Designing a minibinder against an LprI domain protein

The target is the lysozyme inhibitor LprI N-terminal domain-containing protein from Pseudoroseomonas wenyumeiae.

Target sequence: MIALPVGFVALHALPVPAQAAPPAAETDAELLALCRRYMTAERRYTFLCDQEEIAQEAGQKEREARIGDLIRRAVEYQQDLLAQIVDTPARTVGGVRAKAKVCMSRVQTWATGSVMESDQPMWSLCRDLLGYDPGESAA

Starting binder sequence: YEELKEESLEVVEDAAGESDPELKELYRKLAEVLIELYEQEMEGGISPALVERGREVLAEIRRARRR

Structure prediction before any mutation:
Amino acid sequence: MIALPVGFVALHALPVPAQAAPPAAETDAELLALCRRYMTAERRYTFLCDQEEIAQEAGQKEREARIGDLIRRAVEYQQDLLAQIVDTPARTVGGVRAKAKVCMSRVQTWATGSVMESDQPMWSLCRDLLGYDPGESAA
Amino acid sequence: YEELKEESLEVVEDAAGESDPELKELYRKLAEVLIELYEQEMEGGISPALVERGREVLAEIRRARRR
């Protein structure tokens, strides 16, 4: 006797509880946008780090400091994006693949290019997810 | 001007290994524009003159790539 709101004694019209949400294709649009922004931010971070190194080698202390400030802000921005991505469930294969790209970009490698042992399980999964639909990840 | 940032970043990324001195100097100029764009964005106001300068450098790069 779990769902009993009968019109007799209680005289209740219970609102129908929300069923499981309909497919969330629009929610994955948000996730895809977050992942695209994250991947762009990774490229910005790489660019800024390269420019900081150039400024350092050229002895341009003020330029180096300006770029260093931008790098710190970029790290904060990327961590915020990552938190939102982590908290946004994927509902489609496309969303799962977008998350896999973000995860792959965070896989740590040795200078030799070898994947660090602690990241190998994540790397292996992400590689397989990205390889199953070559239309998005095809080169 | 979001399009300018994305295109500029892509162009700078593609510049790795470029040996043409004219293109290398143009890529350096574009990198400076990008740094200034990021700084002004952080300060909450991007000057139209900076955007125009960035577009000019991009146009020069496109012309130089063609010949």

All structures and changes in binding described here are computed predictions, not measurements.

1. The first design is E13Q+I35Y. Binder E13, on helix 1, forms a salt bridge with target R43, and I35, on helix 2, packs against target F47, Q51 and I67. Introducing these mutations sharply lowers predicted affinity relative to the start. No reliable bound arrangement emerges. Glutamine removes a charge and tyrosine may be too bulky, but their effects cannot be separated.

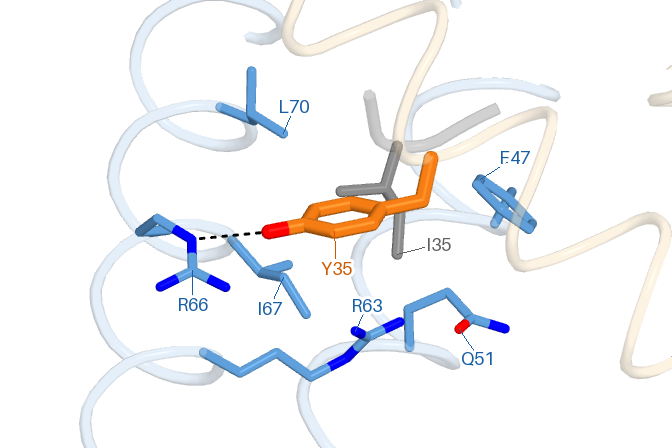
Close-up of I35Y with target F47, Q51 and I67, showing the old side chain in gray, the new one in orange and target residues in blue. These views use one predicted model apiece and draw its polar contacts as dashes; some don't hold up in repeat predictions, and the text doesn't count them.

2. E32R+E39A replaces helix 2 glutamates that pair with target R63 and R66, respectively; E39 also touches target L70. Predicted affinity turns out lower than at the start. Binder R32 lies against the like-charged R63, and A39 keeps only L70. Binder E36 takes over the bridge to R66, apparently without making up for the repulsion and lost pairings.

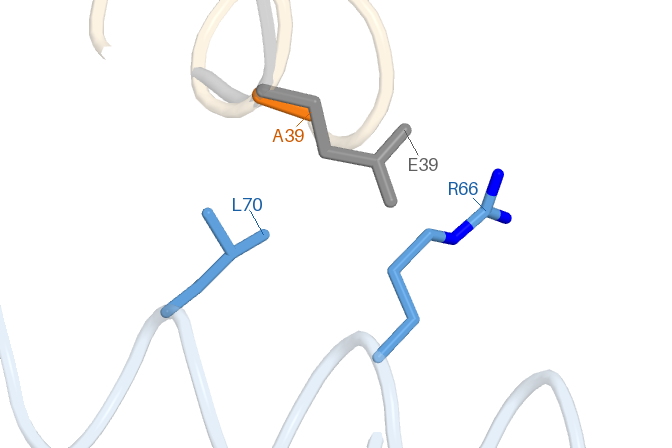
Close-up of E39A with target R66 and L70.

3. L9T+I35Q changes binder L9, which rests on target R43 and F47 from helix 1, and I35, which also covers F47. According to the structural model, the pair greatly decreases binding. The binder cannot be placed with confidence, plausibly because polar side chains make a poor cover for the aromatic ring.

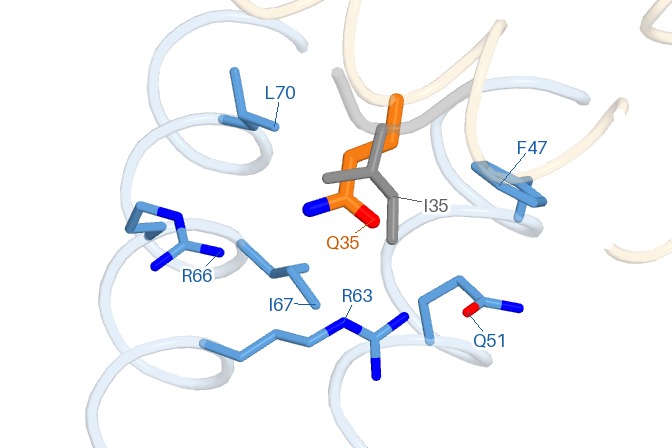
Close-up of I35Q with target F47, Q51 and I67.

4. In E10S+M42A, binder E10 on helix 1 has no stable contact, while M42 on helix 2 lies against target L70 and R73. The computed binding call is a gain, and this becomes the best design so far. S10 hydrogen-bonds to target R43, and A42 retains only R73. The new bond may help, or the small alanine may let the helix settle more easily.

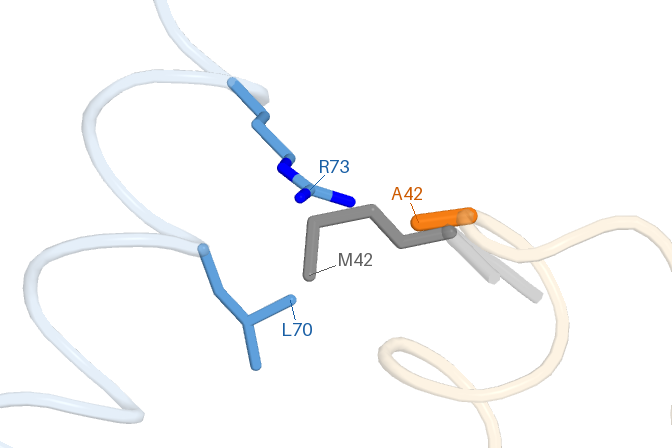
Close-up of M42A with target L70 and R73.

5. I35M+A42V alters binder I35, seated on target F47, Q51 and I67, and A42, beside target R73. Introducing the pair lowers predicted affinity far below that of design 4. Both residues keep their partners and binder E41 gains a salt bridge to target R44, but binder Y38 loses target L70. The contacts hardly explain so large a drop; side-chain shape may matter here.

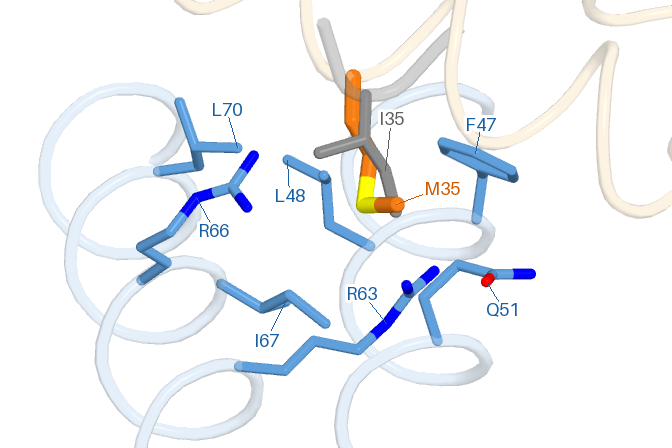
Close-up of I35M with target F47, Q51 and I67.

6. Y1H+A16P changes two binder loop residues, neither in steady contact with the target. Predicted affinity turns out higher, so both mutations join E10S+M42A in the best design so far. Neither new residue engages the target, leaving the gain unexplained by direct contacts. Proline might stiffen its loop, but this is conjecture.

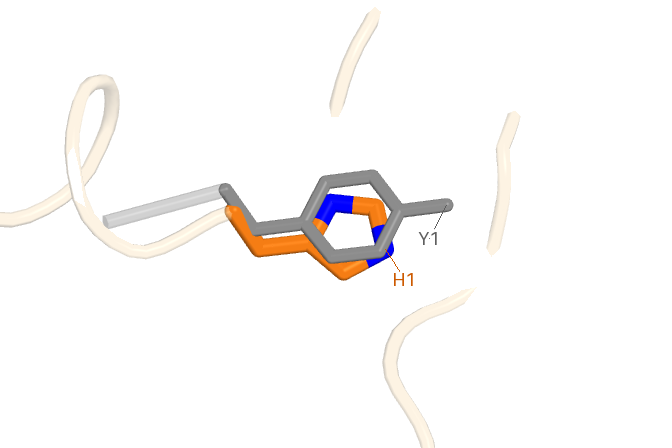
Close-up of Y1H, with no target residue near enough to be drawn.

7. V12A+L34F changes residues on binder helices 1 and 2 that both touch target F47. According to the model, binding decreases greatly compared with design 6. Both still reach F47, and F34 adds target R44, but binder I35 and Y38 come off F47. Binder S10 loses its hydrogen bond, and K5 approaches the like-charged R44. Shrinking one side chain while enlarging the other probably distorts the fit around the ring.

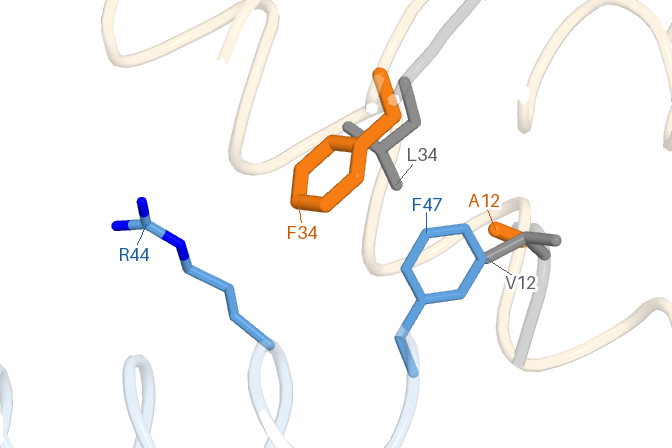
Close-up of L34F and V12A with target R44 and F47.

8. E6Y+I35Q replaces binder E6, on helix 1 and now paired with target R43, and I35, on target F47, Q51 and I67. The computed binding call is a large loss. The binder shifts, putting Y6 on target R63 and I67 and Q35 on target T40, while binder E32 loses its bridges to target R63 and R66. Together with design 3, this suggests that glutamine cannot anchor position 35, although it is never tested alone.

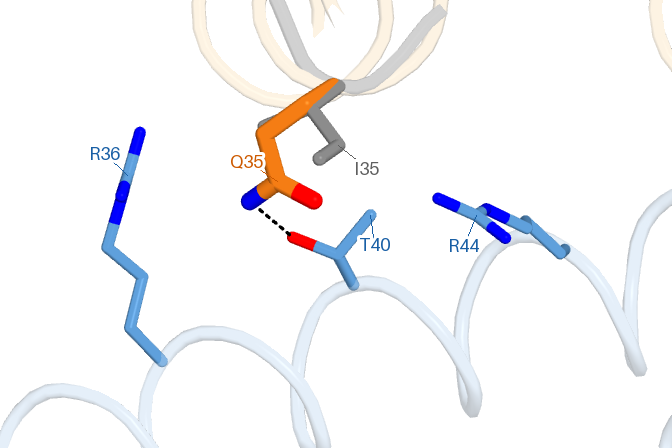
Close-up of I35Q, with the old binder laid onto the new pose and target R36, T40 and R44 drawn.

9. E6D+L9W shortens the binder acid paired with target R43 and enlarges the leucine lying on target R43 and F47. Introducing them strongly lowers predicted affinity. D6 has no lasting contact, W9 extends to target R44, and binder S10 loses its bond to R43. Aspartate may be too short, and tryptophan may crowd the arginine.

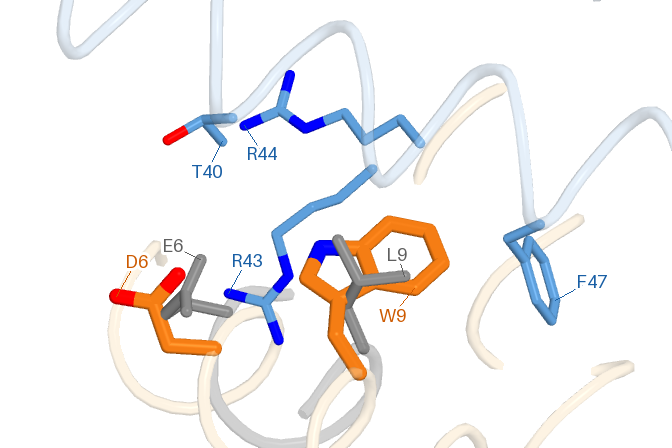
Close-up of L9W and E6D with target R43, R44 and F47.

10. E52A+A64V changes binder helix 3 at sites with no steady target contact. Predicted affinity turns out essentially unchanged, and design 6 stays the best so far. The new residues also make no stable contact, which likely explains the tolerance.

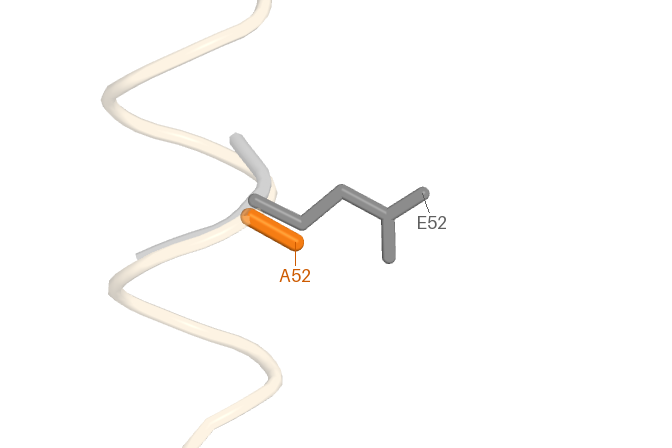
Close-up of E52A, with no target residue within drawing range.

11. E13R+E39R reverses the binder charges paired with target R43 and R66. According to the model, this decreases binding. R13 finds no steady partner, and R39 only grazes target L70. The bonds from binder S10 to R43 and E32 to R66 also disappear. Positive side chains appear poorly suited to this arginine-rich face.

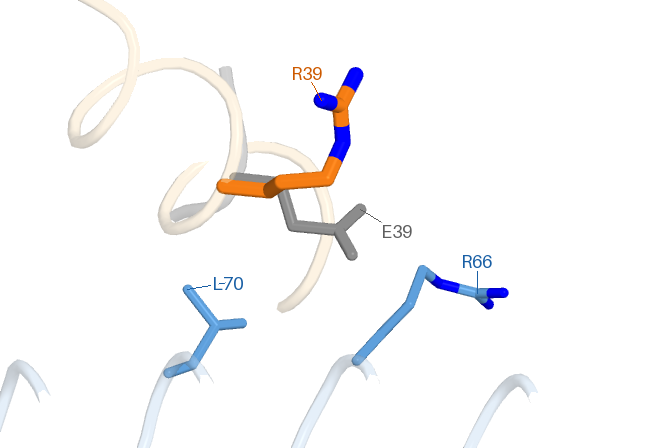
Close-up of E39R with target R66 and L70.

12. E13Q+L34R changes the binder glutamate bridging to target R43 and a leucine on target F47. The computed binding call is a large loss. Q13 just brushes R43, binder S10 loses its hydrogen bond, and R34 stays on F47. New contacts from binder Y38 to target L48 and E41 to target R44 do not compensate. The missing bridge and a charge in the nonpolar cluster could both contribute.

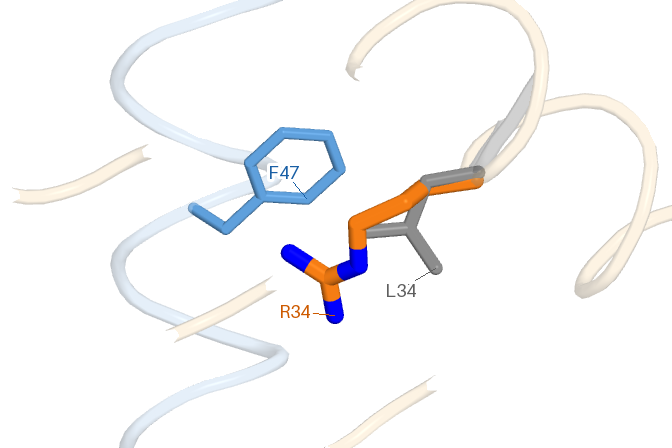
Close-up of L34R with target F47.

13. S10V+Y38A replaces binder S10, hydrogen-bonded to target R43, and Y38, which spans target R44, F47 and L70 from helix 2. Introducing the pair lowers predicted affinity. V10 merely rests on R43, and A38 keeps only L70. Several salt bridges rearrange, and binder I35 loses target I67. Removing the broad tyrosine ring probably leaves the surface poorly covered.

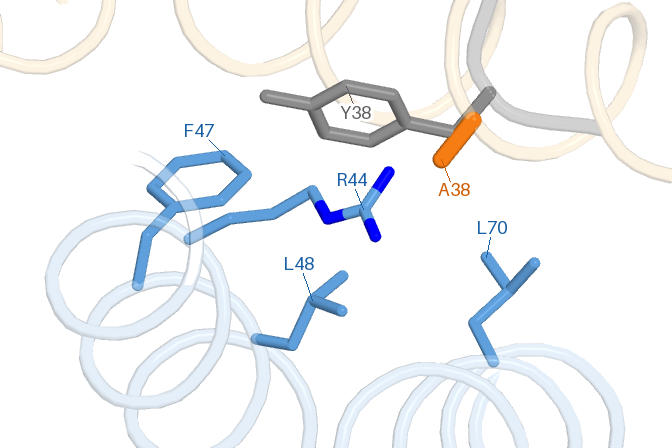
Close-up of Y38A with target R44, F47 and L70.

14. S19T+A64V changes a binder loop residue and a helix 3 residue, both without stable target contacts. Predicted affinity turns out about the same, so neither mutation is carried forward. T19 and V64 also stay out of the interface, consistent with design 10.

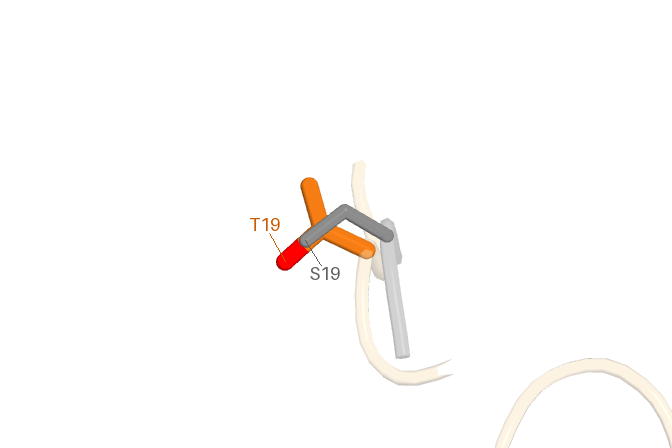
Close-up of S19T, with no target residue close enough to show.

15. S8I+S10E changes binder S8, a helix 1 residue with no steady contact, and restores glutamate where S10 bonds to target R43. According to the model, binding is largely unaffected, and design 6 is retained. I8 gains no partner, E10 only skims R43, binder E6 loses its bridge there, and Y38 adds target L48. The serine's hydrogen bond therefore seems dispensable. This hints that M42A mattered more in design 4, without isolating it.

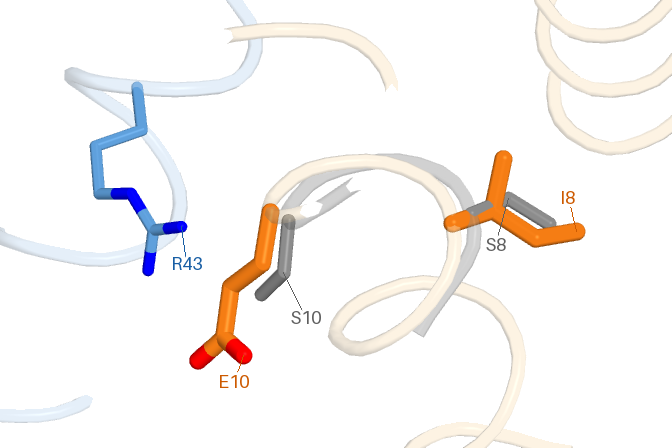
Close-up of S10E and S8I with target R43.

16. L34S+E39Q changes binder L34, on target F47, and E39, on target R66 and L70. The computed binding call is a loss. S34 still meets F47, but Q39 makes only glancing contact with R66 and L70. Binder E6 loses its bridge to target R43, and E32 its bridge to R66. Less nonpolar surface and weaker charge pairing are plausible causes.

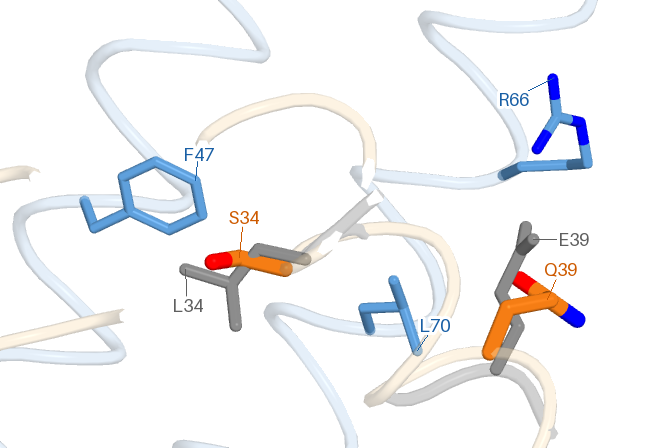
Close-up of E39Q and L34S with target F47, R66 and L70.

17. Y38Q+E39A replaces the binder tyrosine across target R44, F47 and L70 and the glutamate paired with target R66. Introducing them greatly lowers predicted affinity. Q38 touches only target L48, and A39 only L70. Binder E2 pairs with R44, but K5 brings a like charge against it. Losing aromatic packing and a salt bridge together probably loosens helix 2.

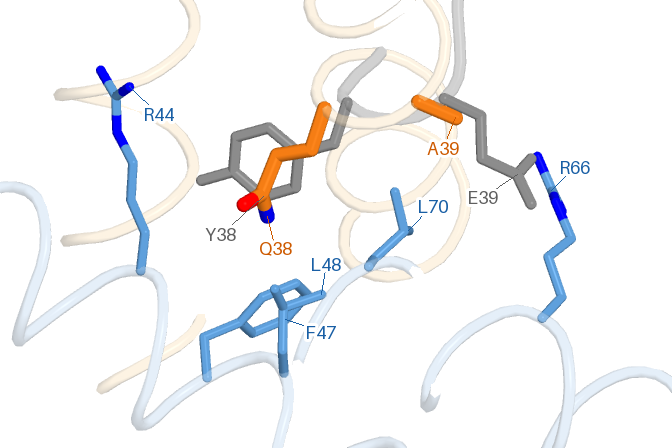
Close-up of Y38Q and E39A with target R44, F47, L48, R66 and L70.

The best design overall is design 6, carrying Y1H+E10S+A16P+M42A. It is predicted to bind far better than the start, with a confidently modelled interface.

Final binder sequence: HEELKEESLSVVEDAPGESDPELKELYRKLAEVLIELYEQEAEGGISPALVERGREVLAEIRRARRR

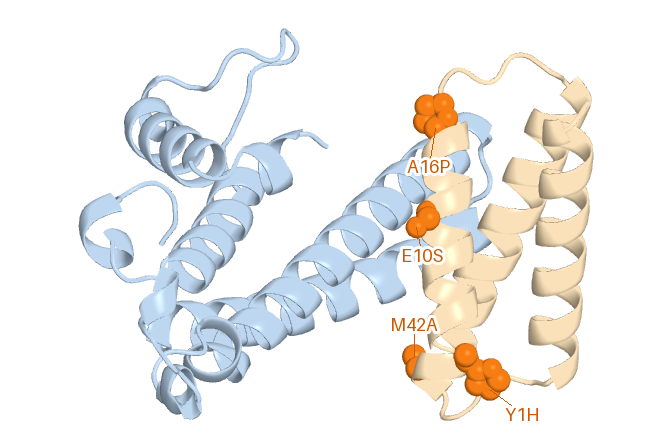
The whole final complex, with the target in pale blue, the binder in pale orange and side chains that differ from the start as orange spheres.

The predictions favor a closely fitted nonpolar cluster around target F47, supplied by binder L9, V12, A31, L34, I35 and Y38. Isoleucine suits position 35, where every design with tyrosine, glutamine or methionine suffers a large predicted loss. Leucine is preferred at 9 and 34, and a broad aromatic ring at 38. Around this cluster, the predictions favor glutamates: binder E13 and, less certainly, E6 toward target R43, E32 toward target R63 and R66, and E39 toward R66. A small alanine suits position 42, beside target R73, while position 10 appears more flexible.

The changes to avoid are positive or neutral replacements for those glutamates, and polar or oversized residues around F47. Because the mutations come in pairs, these individual preferences remain inferences.